# Varying a minibinder against a BadM/Rrf2 family regulator

The target is a BadM/Rrf2 family transcriptional regulator from Psychromonas.

Target sequence: MQLTKHTDYAIRVLIYLNTQVDNAPLAKATDIAELFGISFNHLTKVIHHLGKAGFIQTVRGKSGGIKLAKSADLINLGNVIEVMETTLAPVNCQDPPCRLNSVCLVKPIFHKAMQAFLDELRKHSLADICIAKTNDVWKVSLDQPINLA

Starting binder: DGALFAGFSPEMQRIIAAYLAEMKRLLREGRFEELNDAYMNLYDEVMEKAPDKVPVLFDLFDPFLEEWDRRLAPERARRAAAKAKGEDPKAQ

Predicted starting complex, target first:
């Protein structure tokens, strides 16, 4: 199972925003798009989704940009995944209709596995994944970049 | 073009049209930092005044933003090539 590019980009945005130093200019969408090598058009839709969900804020004007809407330790990774991934069901028994639906023993097993996946993510915050080593990627690397591919 | 604007109030239509005209000029002149600010300001205004219309805004601007991404692609490729000298995983 692989998260969508939309969700991957959302997590990268959140990590990046949390690494911005105090009193630095707010992050610009074009700078984020260039840093991660992603389409600006796609990024604006990710930003909209994160903003609507209350994880980030956009600020108008020349000194404006994008910032976290709440502390990184209040940003739950399980909540981010649930909001950004619209289809977390491991199987779709409704489209097309599954002939085995009424007797299917596989569906409840996969639902339980999906809940275990989400339960693990719910144990962690954005702060938990933004440790000093992660933050140093943006501050220091001239000769040995760390790729998040 | 005008049909896509019809999903907005007359006031919002005037605002969007003014932004689109300015953004077309900025793109033609290659003023990409100002173009980012113009689009993000427009987005914020739509989000404040008509948040349920943001998907309509995205549909309206998709062709424009795709053209912008195409104008930026040579610079991104040049930077990626410079960064990947000796470090390109597929070249190694």
């Amino acid at each position: 199972m692989q998260l969508t590019k939309h969700t991957d980009y959302a997590i990268r945005v959140l990590i990046y925003l949390n690494t911005q130093v105090d009193n630095a200019p707010l992050a610009k969408a074009t700078d984020i798009a260039e840093l991660f090598g992603i389409s600006f058009n796609h990024l604006t839709k990710v930003i909209h989704h994160l903003g609507k969900a209350g994880f980030i804020q956009t600020v108008r004007g020349k000194s404006g940009g994008i910032k976290l809407a709440k502390s990184a330790d209040l940003i739950n990774l399980g909540n981010v995944i649930e909001v950004m991934e619209t289809t977390l069901a491991p199987v779709n028994c409704q489209d097309p209709p599954c002939r085995l639906n009424s007797v299917c023993l596989v569906k409840p097993i996969f639902h339980k596995a999906m809940q275990a996946f989400l339960d693990e993510l719910r144990k962690h915050s954005l702060a938990d994944i933004c440790i000093a080593k992660t933050n140093d990627v943006w501050k220091v690397s001239l000769d040995q970049p760390i790729n998040l591919a | 073009d005008g049909a896509l604007f019809a999903g907005f109030s007359p006031e919002m239509q005037r605002i969007i049209a003014a932004y689109l005209a300015e953004m077309k000029r900025l793109l033609r002149e290659g003023r990409f930092e100002e173009l980012n600010d113009a689009y993000m300001n427009l987005y914020d205004e739509v989000m404040e005044k008509a948040p349920d219309k943001v998907p309509v805004l995205f549909d309206l601007f998709d062709p424009f933003l795709e053209e912008w991404d195409r104008r930026l692609a040579p610079e991104r490729a040049r930077r990626a090539a410079a960064k990947a000298k000796g470090e390109d995983p597929k070249a190694q």

All structures and outcomes here are computed predictions, and none has been tested by experiment.

## Helix 3 and the target's E34 to K45

The first variant is L65N/R79H. On the binder's helix 3, L65 rests against target F40 and N41, and R79 forms a salt bridge with target E34. The variant is predicted to bind far worse than the start, and the model cannot place it reliably. Either a polar amide beside the target's phenyl ring or the loss of a positive charge could be responsible.

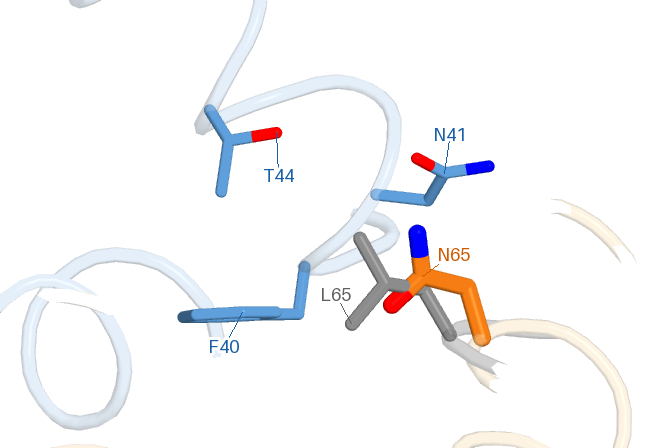
L65N overlaid on the earlier pose near target F40, N41 and T44, with the old side chain gray, the new one orange and the target's residues blue. The close-ups each come from a single predicted structure, whose polar contacts are dashed; a bond that most other predictions lack is treated as absent in the text.

Next comes E45W/D69N. Binder E45 lies against target R60, while binder D69 hydrogen-bonds to target S39 and the backbone of F40 and N41. By the score, this variant is far inferior to the start, and it has no dependable pose. Backbone NH groups often favor a carboxylate over a neutral amide, though the bulky tryptophan may also be at fault.

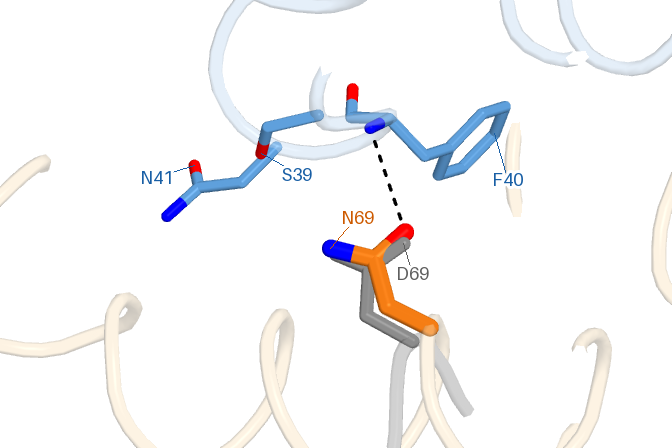
D69N beside target S39, F40 and N41.

R76L/R79H replaces two binder arginines: R76, which only grazes target A33, I38, S39 and F40, and R79, the partner of target E34. The model finds it far less likely to bind than the start and settles on no clear placement. Two poor variants now share R79H, which casts suspicion on that replacement without isolating it.

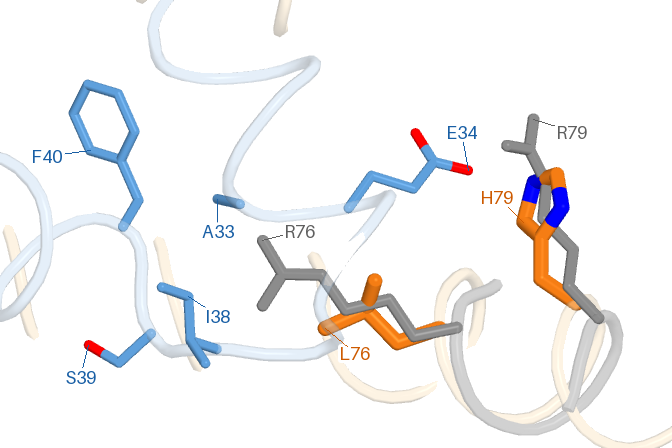
R76L/R79H overlaid on the earlier pose near target A33, E34 and F40.

D62T/D69R changes binder D69 again, along with D62, which hydrogen-bonds to target N41 and pairs with target K45. Predicted binding is far worse than for the start, with no trustworthy pose. Arginine seems ill suited to replacing a hydrogen-bond acceptor, but the threonine's share of the loss is unknown.

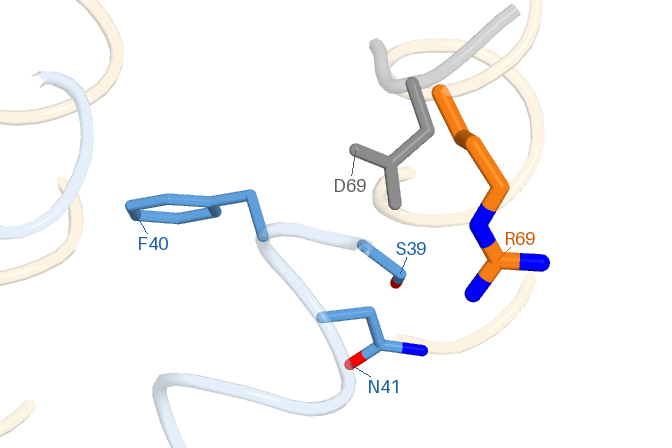
D69R overlaid on the earlier pose near target S39, F40 and N41.

## Helix 2 and the outer part of helix 3

In N36Y/M40V, both replacements fall on helix 2, where binder N36 hydrogen-bonds to the backbone of target T30 and M40 touches target A29. The result is far inferior by the score, so the start remains the best design so far. Without a reliable pose, one can only suggest that tyrosine crowds the site or that valine lacks methionine's reach.

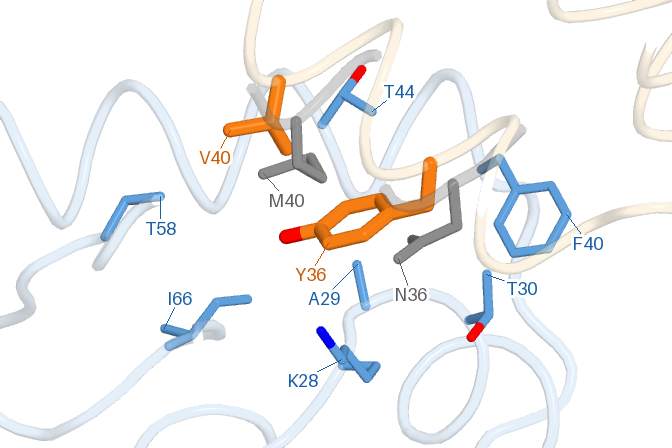
N36Y/M40V near target K28, A29, T30 and F40.

D44V/K83R alters binder D44, which hydrogen-bonds to target T58 and contacts R60, and binder K83, which just brushes target P145. This variant is predicted to bind far better and becomes the best design so far. V44 sits against target T58 and R60, and R83 forms a salt bridge with target E34, although binder D69 loses its hydrogen bond to target S39. Valine may suit the nonpolar parts of threonine and arginine while avoiding the cost of partly burying a charge. The new salt bridge could also help.

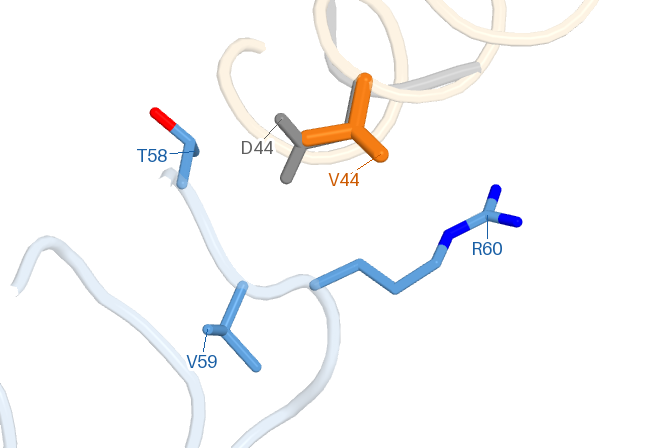
D44V beside target T58, V59 and R60.

Built on that design, Y39F/R83K removes the hydroxyl from binder Y39, which leans on target F40 and T44, and returns R83, a partner of target E34, to lysine. The score is about the same. F39 keeps both contacts, while K83 reaches the backbone of target D143 instead. Since the earlier gain survives without R83, V44 is its likelier source, provided Y39F is not compensating. Neither new replacement is kept.

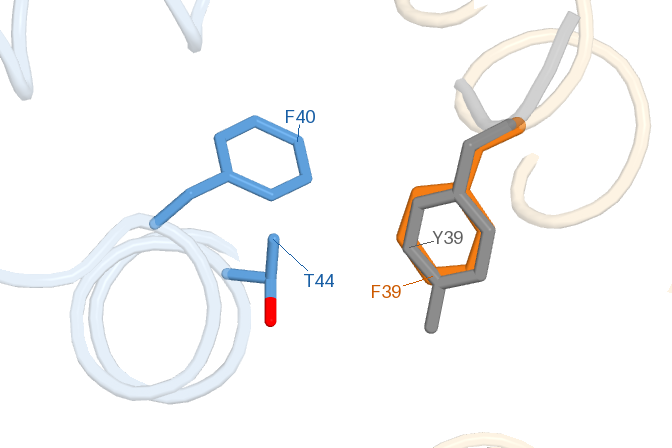
Y39F beside target F40 and T44.

In the best design so far, binder E66 hydrogen-bonds to target N41 and R76 touches target E34. Changing them with E66Q/R76T leaves predicted binding essentially level, and the variant is set aside. T76 still meets E34, but Q66 has no lasting contact, and the salt bridges from binder D62 and R79 disappear. New contacts, including binder F58 with target T44, may offset those losses.

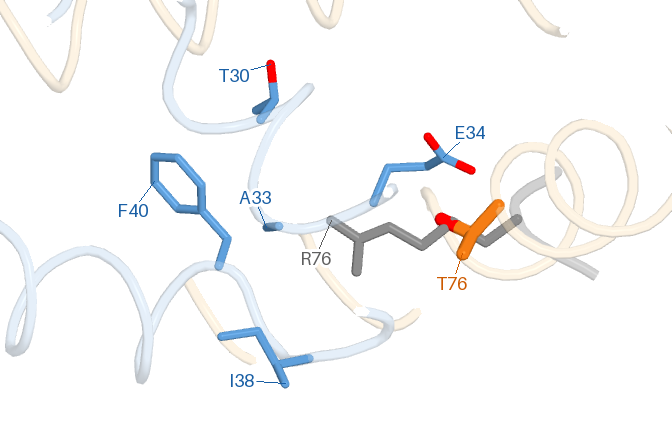
R76T near target A33, E34 and F40.

N36G/R76F removes the binder side chain that bonds to target T30 and puts a ring in place of the arginine beside target E34. The variant is superior by the score, and both replacements carry forward. G36 hardly meets the target, F76 lies against E34, and binder M40 gains contacts with target F40 and I47, though binder D37 loses its salt bridge to target K28. Glycine may let helix 2 settle closer, which would fit the poor result with tyrosine there, but the phenylalanine could equally explain the gain.

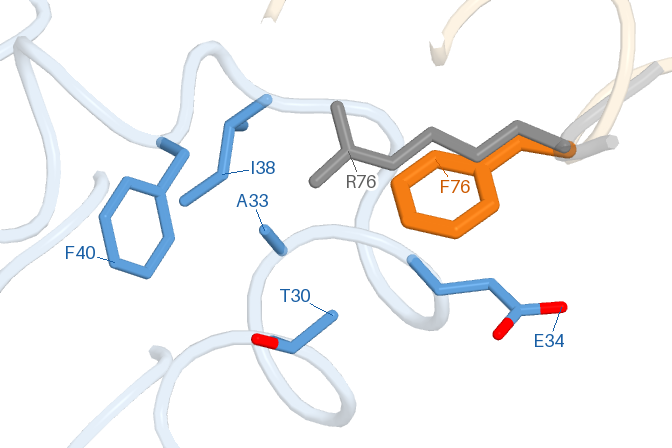
R76F near target A33, E34 and F40.

W68F/K90F follows. Binder W68 contacts target F40, and K90, in the binder's terminal loop, pairs with target D143. By the model this variant is more likely to bind, and it becomes the best design so far. F68 keeps the contact with F40, F90 finds no steady partner, and binder D37 now rests against target K28. A smaller ring might fit more easily at 68, but the contacts do not clearly explain the improvement.

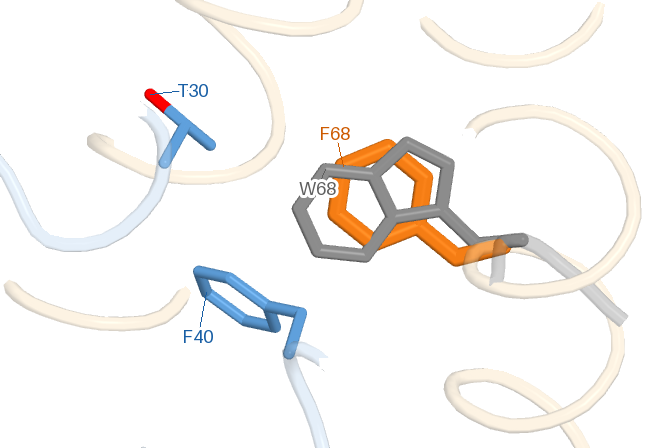
W68F beside target T30 and F40.

## Around the target's R60

N41D/V44A changes the binder's own N41, which touches target R60 and hydrogen-bonds to the backbone of G61, and trims V44, beside target T58 and R60. Predicted binding is about the same, so neither is adopted. D41 keeps the backbone bond, and A44 reaches both of valine's partners. A small nonpolar side chain appears sufficient at 44.

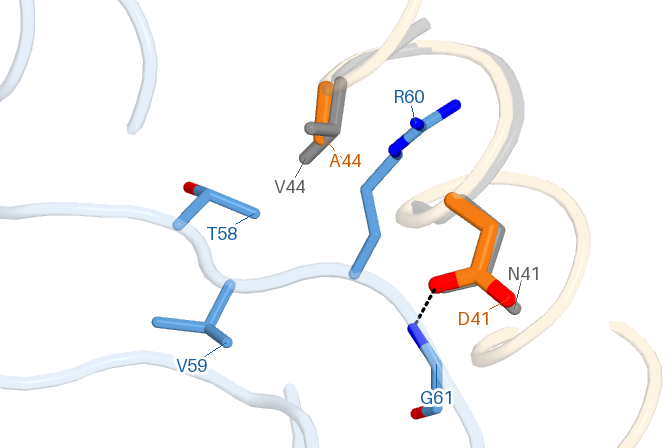
N41D/V44A near target T58, R60 and G61.

Y43Q/E45A replaces binder Y43, which lies against target H48 and hydrogen-bonds to it, and binder E45, now salt-bridged to target R60. The variant roughly ties with the best design so far and is not kept. Q43 bonds to the backbone of target T44, perhaps making up for the lost ring, while A45 scarcely reaches R60.

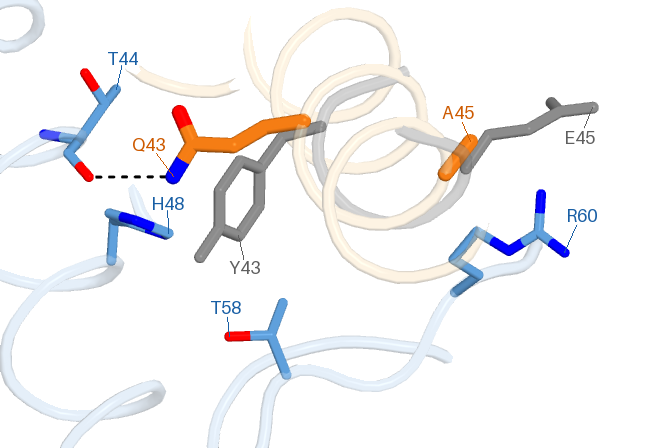
Y43Q/E45A near target T44, H48 and R60.

E45Q/P89K neutralizes the same partner of target R60 and changes binder P89, a loop residue with no stable target contact. The score hardly moves, and the design stays as it is. Q45 hydrogen-bonds to R60, and K89 remains unengaged. The charge at 45 looks dispensable, possibly because binder E48 also pairs with R60.

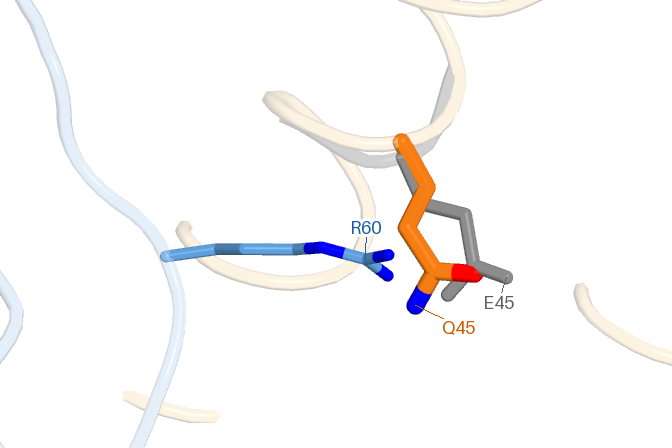
E45Q beside target R60.

## The target's F40 to H48 and the flanking contacts

E45Y/D62Q removes two binder acids: E45, paired with target R60, and D62, bonded to target N41 and K45. The model rates it about as likely to bind, and it is not carried forward. Y45 only skims R60, while Q62 hydrogen-bonds to K45, suggesting that a neutral polar group can serve at 62.

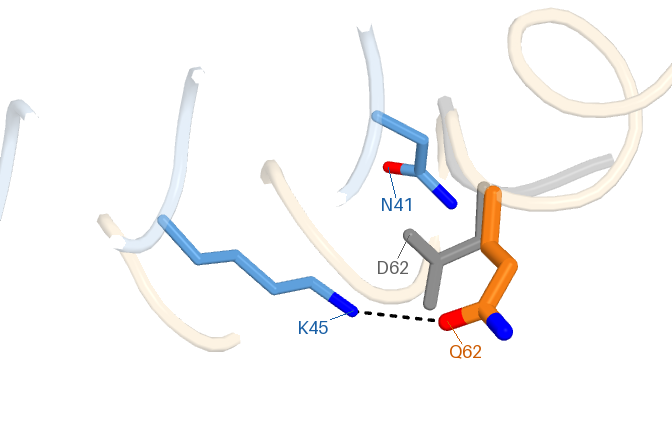
D62Q beside target N41 and K45.

E33D/F68Y shortens binder E33, in marginal contact with target T30, and adds a hydroxyl to F68, against target F40. Predicted binding is comparable, and neither replacement is retained. Both positions keep their contacts, so the ring probably matters more at 68 than the hydroxyl does.

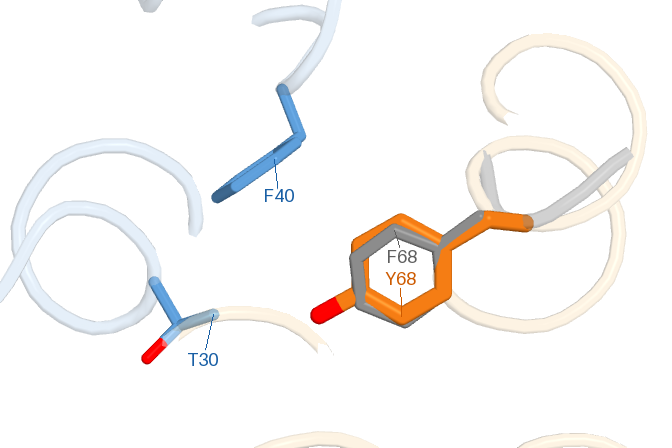
F68Y beside target T30 and F40.

With E45D/D62N, the binder acid facing target R60 becomes shorter, and the one facing target N41 and K45 becomes an amide. This is about even by the score and is also left behind. D45 keeps the salt bridge, and N62 hydrogen-bonds to both partners. Binder E48 loses its bridge to R60 while binder Y19 gains a hydrogen bond there, which may balance out.

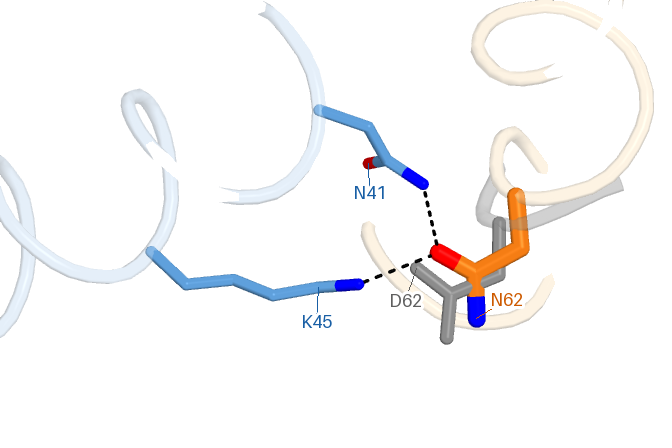
D62N beside target N41 and K45.

E45D/F68Y combines two replacements already seen, at the binder positions touching target R60 and F40. It is predicted to bind about as well and is not adopted. The salt bridge and the ring contact both persist, as might be expected of such conservative changes.

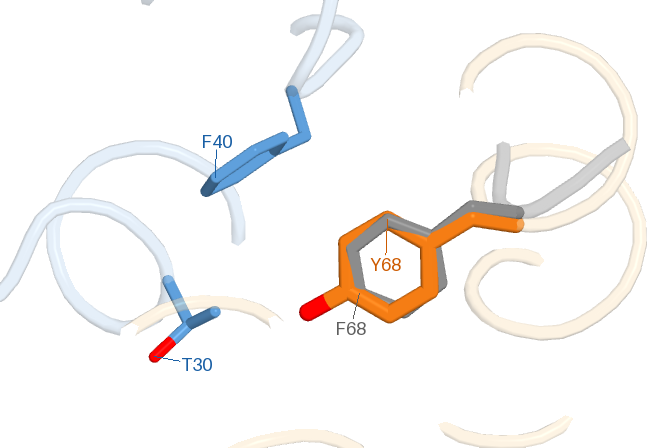
F68Y with target T30 and F40.

V54A/D62E shrinks binder V54, which touches target H48, and lengthens D62, the partner of target N41 and K45. The score shows no real change, so the best design so far stands. E62 preserves both interactions, while A54 nearly loses touch with H48. Other binder residues around that histidine may make the valine expendable.

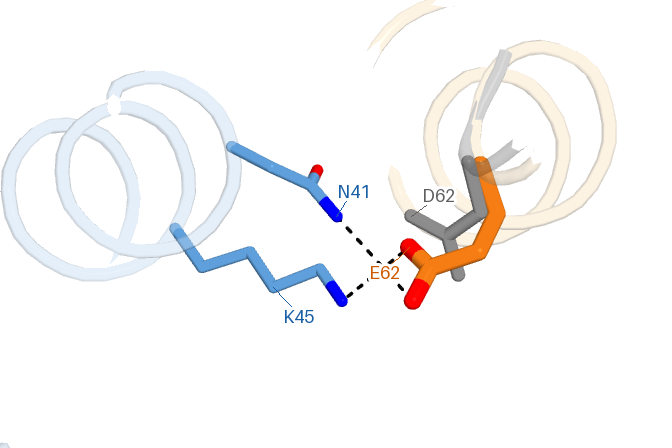
D62E beside target N41 and K45.

## The whole interface

The best design overall carries N36G/D44V/W68F/R76F/K83R/K90F. It is predicted to bind far better than the start, with a confidently modelled interface.

Final binder: DGALFAGFSPEMQRIIAAYLAEMKRLLREGRFEELGDAYMNLYVEVMEKAPDKVPVLFDLFDPFLEEFDRRLAPEFARRAAARAKGEDPFAQ

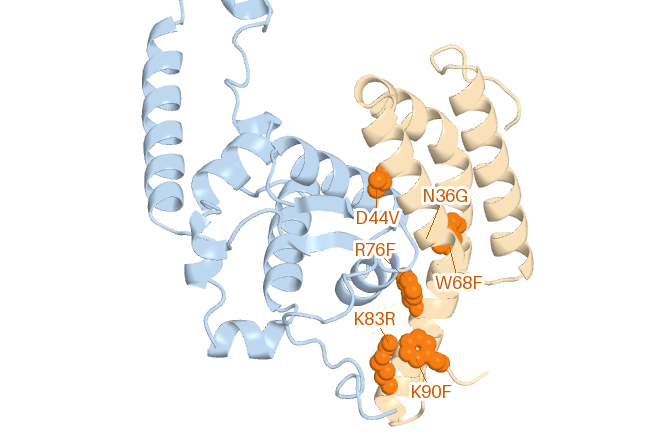
The final complex, with the target pale blue, the binder pale orange and the side chains that differ from the start as orange spheres.

The predictions favor a binder that surrounds target F40 with nonpolar and aromatic side chains, here Y39, M40, L65 and a phenylalanine or tyrosine at 68. Binder D69 holds the neighboring target backbone, while binder Y43, M47, V54 and F58 gather around target H48. Toward target E34, the favored design offers F76, R79 and R83, though lysine seems acceptable at 83. On helix 2 it has glycine at 36 and a small nonpolar residue at 44, facing target T58 and R60. Binder position 45 is permissive, and 62 accepts either acids or amides.

The predictions argue against aspartate at binder position 44. They also advise caution with a bulky residue at 36, valine at 40, threonine at 62, a polar residue at 65, and the loss of D69 or R79. Each of these warnings comes from paired replacements, as does one against tryptophan at 45, so individual blame remains uncertain.